# Changes to an antibody Fv modelled against a Prevotella SprT-like protein

Target, a SprT-like family protein from unclassified Prevotella: MNKITKEDIRVRYKEYNQLYFGNQLKYCKFSVQKMSWCEGMYTYKKEKDGIIEGRIWLTNDIDWTEETLREVIIHEMIHHYVKTIDRKWGGLFGHGRLFRRQCKRLKRDYGLTIRIHSRLPRINNK

Starting Fv, with each chain numbered sequentially: VH: EVQLVESGGGLVKPGGSLKLSCAASGFTFSFYWMSWVRQTPEKRLEWVATIDPGGSETYYPDSVKGRFTISRDNAKNSLYLQMSSLRSEDTAMYYCARGGSYSSHYPVFEYWGQGTSVTVSS VL: EIVLTQSPALMAASPGEKVTITCSVSLSVSYGDIFWYQQKSETSPKPWIYGTSIPASGVPVRFSGSGSGTSYSLTISSMEAEDAATYYCQQLHDDTLTFGGGTKLEIK

Modelled complex:
């Protein structure tokens, strides 16, 4: 599934928000672009009224499977949760105690394993 | 190409102050955690400071907390380290390092600059 | 207060030898995040292994990382001359980040 679109992310974000986050996550923007430095990332913009506008990015040069899409999208959704609910990154580089608490919850409650560090195979996509 | 160029190092007396700069290019600076890491004359590596992509959260080891301040100007693609109350043990080569993006799955310090030398000597 | 102790501090190996460098952590790290860096003379360190066992891009397959709890290692299955360098381990636990003292590996 190497030609993902931002709609592919949006559909799964809505599904995973309902299934795994109790629909607690706020609106989030989505982008797809070639990113040689990461498989996915989460960015945000803080408006002057304190509202956090989050964005989830996925790279387009990985041979995505449903399993890897779910893991990486949920990984970024955890950042969105910690940033918008806890108003923090949750530790140095974003993967501290608050982030890992969500990883533990997801493993305990749903059997999901969300990795901090992974390397997925890249495709020669241009 | 990713480039990180440090400047502002020099010779300073104990108790003095110095401000280091790092000019970044070749990537979207505002996407990344940025750090200062130093290497002592004995070749020990020591983490000095880290700042999040938006500039709202900073992290320091106890050895420099209260004396050093990391900051960034995303409009200028620049990272800074304000050092005060300098001690002889702060003598080192100071590297600007690009950490992960907002939520990187890759190494914590992926790219390093060439460094700027700081000597604290009476 | 996490201290990383690398062993040995200095070693030499002949081409083809198996090399093991160890990194002992003073307290068990709850996240298991150990990173390794390679540094050659007059250059800045390069990422080598992250997440205990995941090689960085371009790292030869002869390098592997392993460990858990308080004991971690970097292994070269068959030493090559280009592997002569200083290797540093690094931990990230809670909001602290520390490096080991380094292991200088020389070719015989």

All structures are predictions, and each effect on binding is computed from the modelled interface, not measured.

## Heavy Ser104 to Gly, heavy His105 to Ser, light Thr96 to Ile

In CDR-H3, Ser104 grazes target His95 and Ile116, while His105 brushes target Glu39, Gly40 and Ile116 through Ser118. Light Thr96 makes no lasting contact. With the three changes, predicted affinity rises, and this mutant becomes the parent. Gly104 also skims target His75 and His117, Ser105 brushes only His117, and Ile96 stays unengaged. Smaller side chains may help the loop settle, though the changes are not separated here.

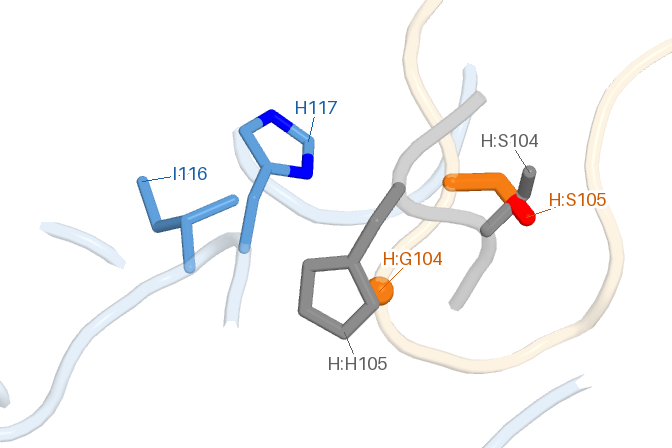
Heavy His105 to Ser and Ser104 to Gly near target Ile116 and His117, with the old binder overlaid on the new pose (old side chains gray, new orange, target blue). Here and below, any dashes link polar atoms that lie close in one sampled model; some don't hold up in repeat predictions, and the text doesn't count them.

## Heavy Gly104 to Ser

This change restores serine where glycine lightly contacts target His75, His95, Ile116 and His117. The modelled interface deteriorates, so glycine stays. Ser104 rests against target Cys38, and heavy Phe31 loses target Trp37, Met41 and Trp57. Even a small side chain here apparently shifts the fit.

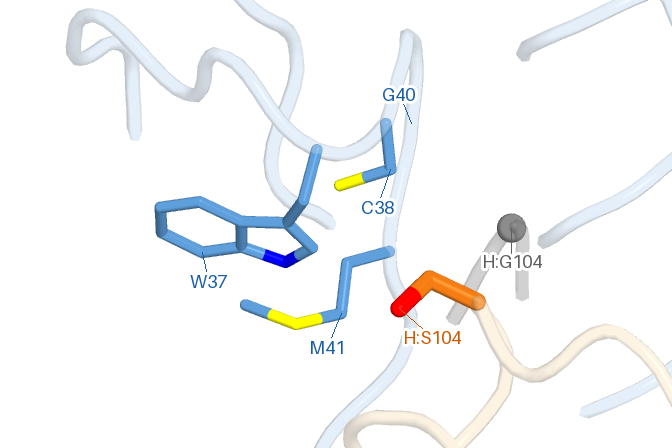
Heavy Gly104 to Ser near target Trp37, Cys38, Gly40 and Met41, with the old binder overlaid on the new pose.

## Heavy Phe31 to Tyr

Phe31 of CDR-H1 lies against target Trp37, Met41, Thr43 and Trp57. Adding a hydroxyl raises predicted affinity, and the change is carried forward. Tyr31 keeps only Trp37 and Met41, but heavy Glu57 gains a hydrogen bond to the target Gly90 backbone and heavy Tyr59 reaches target Trp89. The benefit may come from this adjustment in CDR-H2.

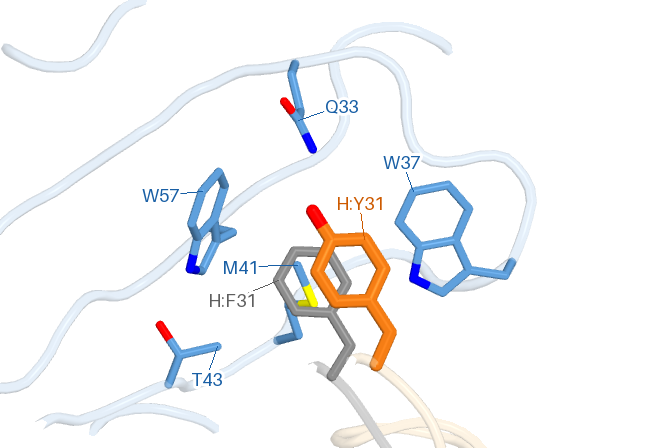
Heavy Phe31 to Tyr among target Gln33, Trp37, Met41, Thr43 and Trp57.

## Light Tyr31 to Asn, light Leu97 to Arg

Tyr31 of CDR-L1 leans on target Arg100 and Ile116, and Leu97 of CDR-L3 grazes target Leu92 and Phe93. Predicted affinity falls sharply, and the pair is dropped. The complex cannot be modelled reliably, so new contacts are unknown. A charged arginine beside that hydrophobic patch is a plausible cause.

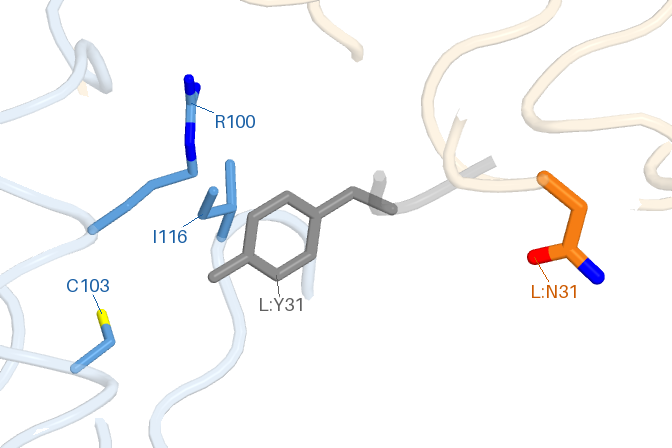
Light Tyr31 to Asn near target Arg100, Cys103 and Ile116, with the mutant overlaid on the parent's pose.

## Light Tyr31 to Lys

Lysine alone replaces the ring that meets target Arg100 and Ile116. Predicted affinity is essentially unchanged, and the parent stands. Lys31 finds no stable partner, but light Asp33 forms a salt bridge with target Arg100, perhaps compensating.

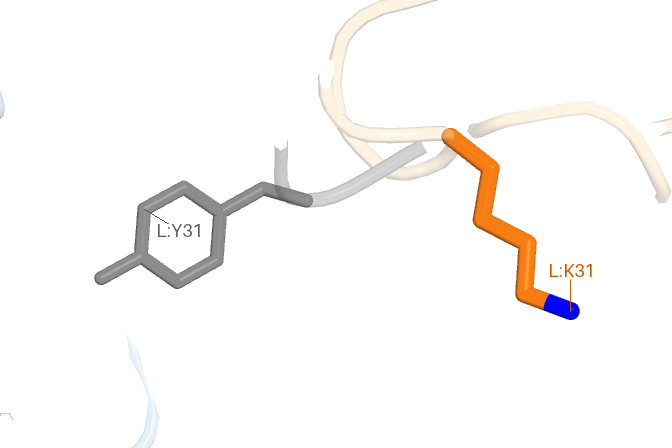
Light Tyr31 to Lys, with the old binder overlaid on the new pose and no target residue close enough to show.

## Light Tyr31 to Asp

The same tyrosine, beside target Arg100 and Ile116, now gives way to a negative charge. The modelled interface holds about level, and tyrosine is retained. Asp31 is unengaged, and light Asp33 again pairs with target Arg100. Tolerance of both charges suggests that Arg97, more than Asn31, caused the earlier loss.

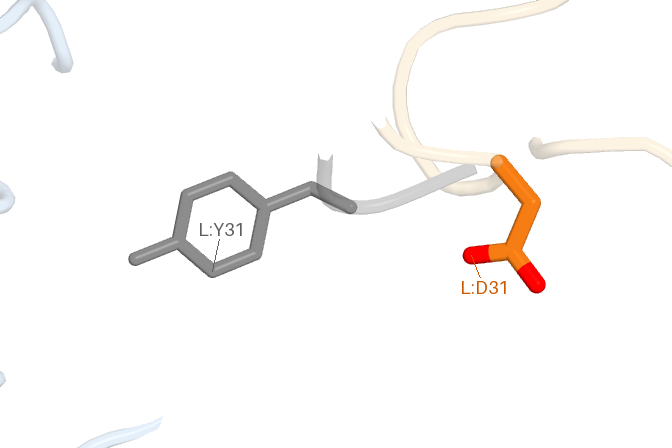
Light Tyr31 to Asp, with the old binder overlaid on the new pose and no target residue within drawing range.

## Heavy Glu57 to Leu, Gly104 to Leu and Pro107 to Ser

Glu57 forms a salt bridge with target Lys83, rests on Trp89 and hydrogen-bonds to the Gly90 backbone. Gly104 skims the target around His75 and His117, and Pro107 contacts target Phe93. The modelled interface deteriorates badly, and all three changes are discarded. Leu57 keeps only Trp89, and Ser107 disengages. Leu104 gains target Glu39, Val72, His75 and Ser118, which apparently cannot offset the lost bonds or its own bulk.

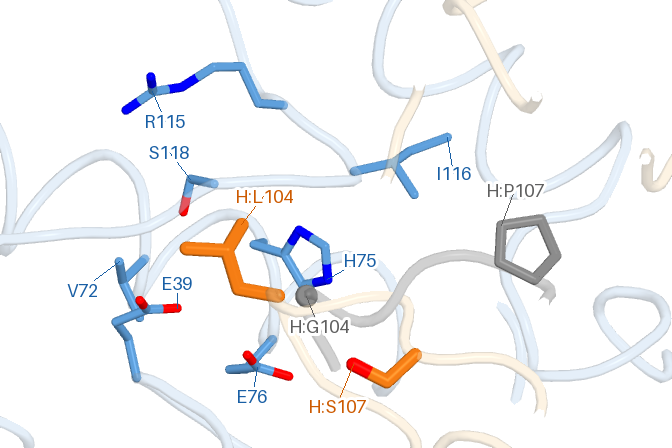
Heavy Gly104 to Leu and Pro107 to Ser near target Glu39, Val72, His75 and Ser118.

## Heavy Tyr59 to Gln and Ser101 to Ala

Tyr59 of CDR-H2 covers target Trp89, Gly91 and Leu92 and hydrogen-bonds to the Gly91 backbone. Ser101 of CDR-H3 brushes target Trp37 and Cys38. Predicted affinity falls steeply, leaving the parent in place. Although Ala101 meets target Trp37 and Met41, Gln59 merely grazes Leu92. Losing the broad aromatic face is the likelier cost.

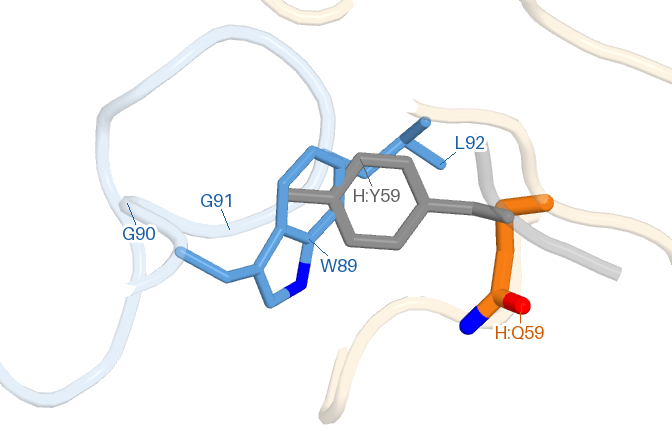
Heavy Tyr59 to Gln beside target Trp89, Gly90, Gly91 and Leu92.

## Heavy Gly54 to Asn and Ser101 to Gly

Gly54 of CDR-H2 has no consistent partner, and Ser101 lightly contacts target Trp37 and Cys38. Together the changes improve the modelled interface, giving a new parent. Asn54 lies against target Tyr44 and hydrogen-bonds to its backbone, while heavy Ser56 loses its bond to that residue. Gly101 skims target Phe93 and His95, and heavy Ser103 gains target Gly40 and His75. Either the added amide or a more pliable CDR-H3 could be responsible.

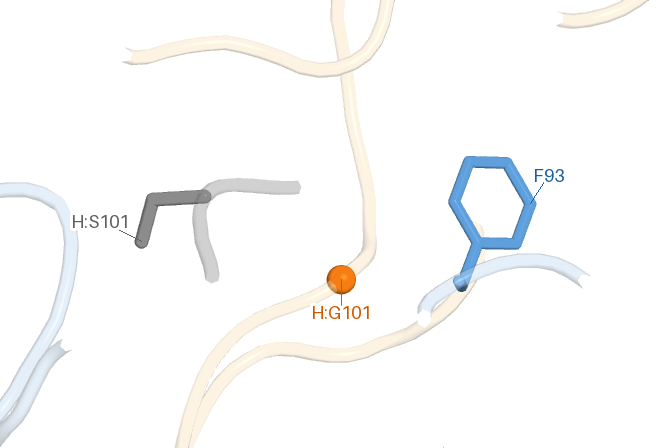
Heavy Ser101 to Gly near target Phe93, with the old binder overlaid on the new pose.

## Heavy Gly104 to Tyr, light Leu92 to Trp

The Gly104 backbone now hydrogen-bonds to target Arg119, and light Leu92 meets the target's own Leu92. Predicted affinity falls substantially with the two aromatics, and neither is kept. Tyr104 bonds to target Glu71 and contacts Glu39, Val72, Arg115 and Ser118, while Trp92 extends to target Phe93, His95, Ile116 and His117. The added bulk may displace neighbors, since heavy Tyr31, Trp33 and Tyr106 all lose contacts.

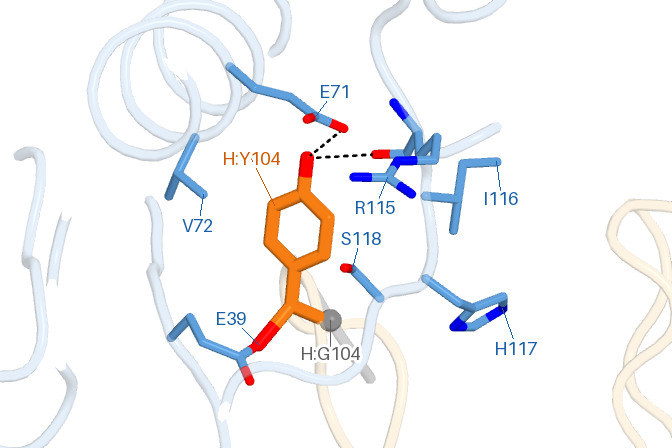
Heavy Gly104 to Tyr among target Glu39, Glu71, Val72, Arg115 and Ser118.

## Heavy Asp52 to Phe, Tyr59 to Gln and Phe109 to Leu

Asp52 hydrogen-bonds to target Tyr44, Tyr59 spans target Trp89, Gly91 and Leu92, and Phe109 grazes target Phe93. The result is a severe deterioration of the modelled interface, so the parent remains. Phe52 touches Tyr44 without bonding, Gln59 holds only Trp89, and Leu109 still grazes Phe93. Heavy Asn54 also loses its bond to Tyr44, pointing to a weakened CDR-H2 network.

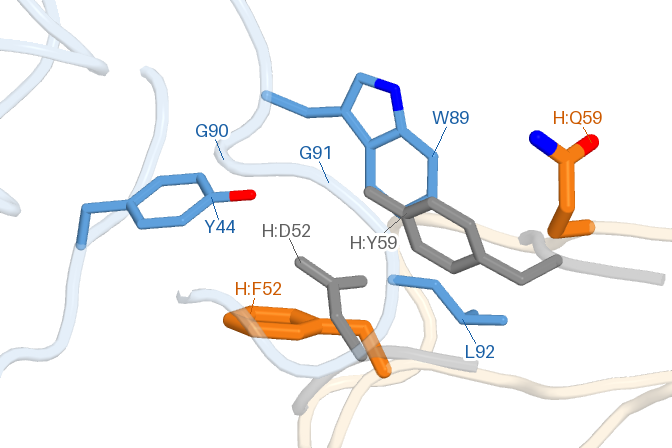
Heavy Tyr59 to Gln and Asp52 to Phe near target Tyr44, Trp89, Gly91 and Leu92.

## Heavy Gly104 to Glu

Glutamate replaces the glycine whose backbone bonds to target Arg119. Predicted affinity falls, and the change is set aside. Glu104 loses that bond and rests on target Cys38, close to the like charge of Glu39. Repulsion may contribute, but neutral serine also lowered predicted affinity, suggesting that the position favors glycine's small size or flexibility.

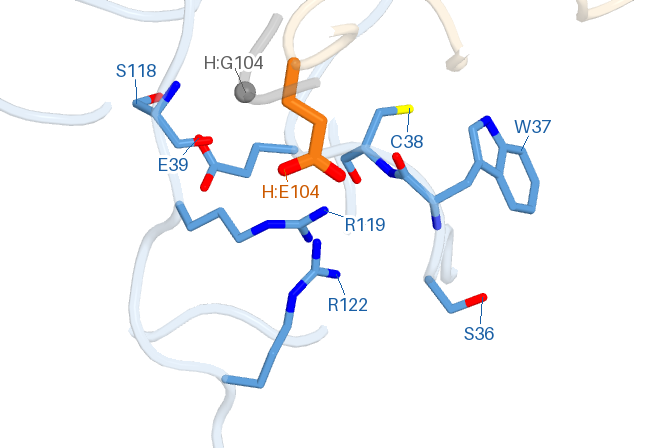
Heavy Gly104 to Glu near target Cys38, Glu39, Ser118 and Arg119.

## Heavy Glu57 to Asp, heavy Gly101 to Ser, light Asp94 to Asn

Glu57 engages target Lys83, Trp89 and Gly90, Gly101 skims target Phe93 and His95, and light Asp94 forms salt bridges with target Arg97 and Arg100. The modelled interface deteriorates markedly, and the mutant is not retained. The shorter Asp57 keeps Lys83 and Trp89 but loses Gly90. Ser101 brushes target Trp37, Cys38 and Met41, and neutral Asn94 only grazes Arg100. The lost salt bridges probably matter, though no change is isolated.

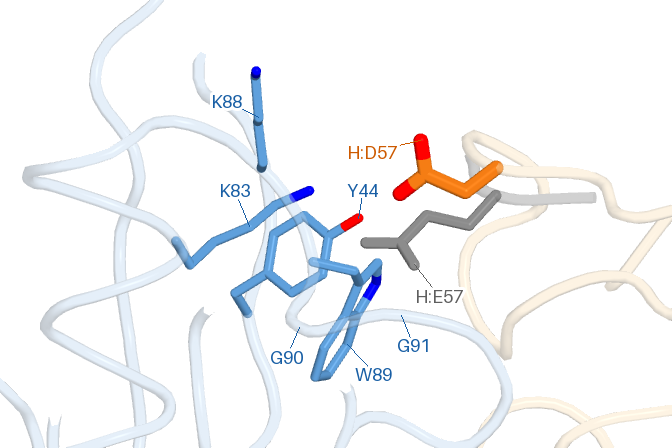
Heavy Glu57 to Asp near target Lys83, Trp89 and Gly90.

## Heavy Tyr32 to Glu and Tyr106 to Phe

Tyr32 of CDR-H1 rests against target Trp37, and Tyr106 of CDR-H3 against target His117 and Arg119. Predicted affinity hardly moves, and the parent is kept. Glu32 only brushes Trp37, and Phe106 only Arg119, so the original contacts seem to contribute little.

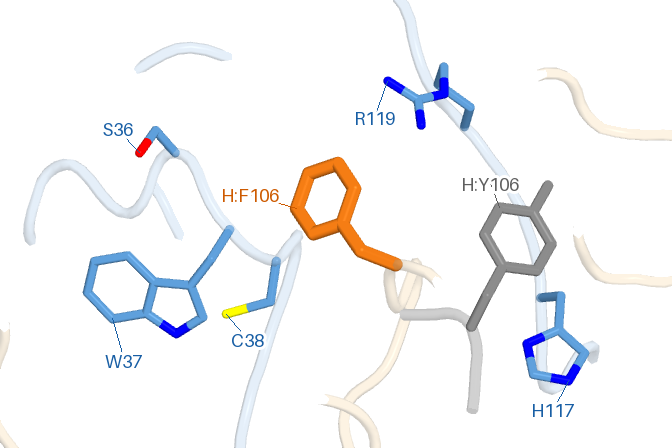
Heavy Tyr106 to Phe near target Trp37, Cys38, His117 and Arg119.

## Heavy Glu57 to Met, heavy Gly99 to Met, light Tyr31 to Gln

Glu57 holds target Lys83, Trp89 and Gly90, while Gly99 of CDR-H3 grazes target Phe93 and light Tyr31 grazes target Arg100. A large fall in predicted affinity rules this mutant out. No dependable binding arrangement emerges, so contacts cannot explain the result. Removing the acid at 57 or crowding position 99 is more suspect than changing the tolerant light position 31.

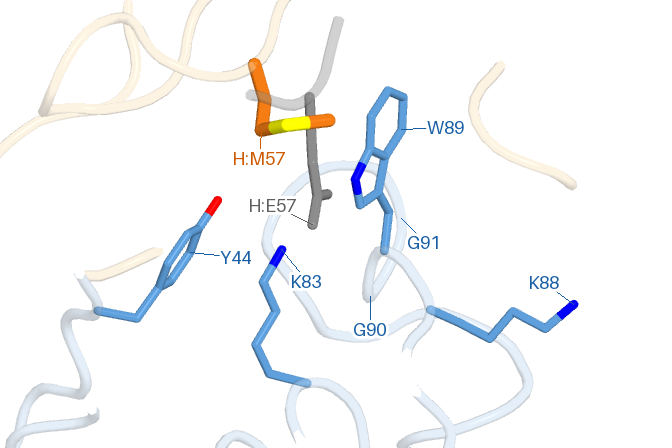
Heavy Glu57 to Met near target Lys83, Trp89 and Gly90.

## The final design and what the target favors

The best design carries heavy Tyr31, Asn54, Gly101, Gly104 and Ser105, plus light Ile96. Its interface is confidently modelled, and its predicted affinity is far above that of the starting Fv.

Final sequence: VH: EVQLVESGGGLVKPGGSLKLSCAASGFTFSYYWMSWVRQTPEKRLEWVATIDPNGSETYYPDSVKGRFTISRDNAKNSLYLQMSSLRSEDTAMYYCARGGGYSGSYPVFEYWGQGTSVTVSS VL: EIVLTQSPALMAASPGEKVTITCSVSLSVSYGDIFWYQQKSETSPKPWIYGTSIPASGVPVRFSGSGSGTSYSLTISSMEAEDAATYYCQQLHDDILTFGGGTKLEIK

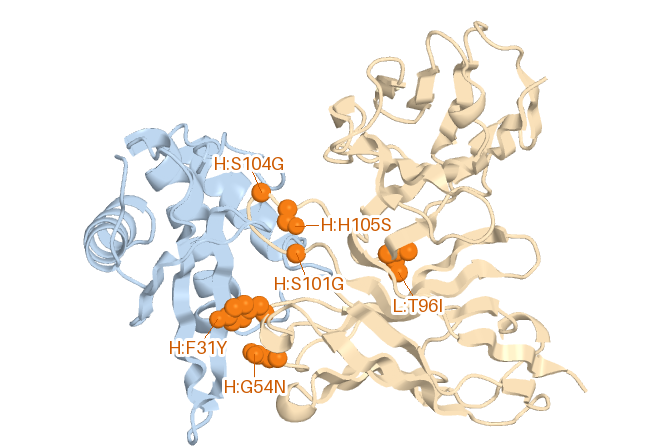
The final complex, with the target pale blue, the binder pale orange and the side chains that differ from the start as orange spheres.

The predictions favor aromatic and hydrophobic cover for the target loop from Trp89 to Gly94, supplied by heavy Trp33, Trp47, Tyr59 and Pro107 and light Leu92. Around it, they favor acids facing the target's basic residues: heavy Glu57 at Lys83, and light Asp94 at Arg97 and Arg100. Target Tyr44 suits hydrogen-bonding partners such as heavy Asp52 and Asn54. Much of this rests on modelled contacts and combined changes.

Single changes support tyrosine at heavy 31, against target Trp37 and Met41, and glycine at heavy 104, within a run of small residues whose backbone bonds to target Glu39, His117 and Arg119. Light 31 and heavy 32 and 106 appear permissive. The predictions argue against a side chain at heavy 104, even one that adds contacts. Less directly, they disfavor losing the heavy Tyr59 ring, shortening or neutralizing the interface acids, and placing a charge at light 97 beside target Leu92 and Phe93.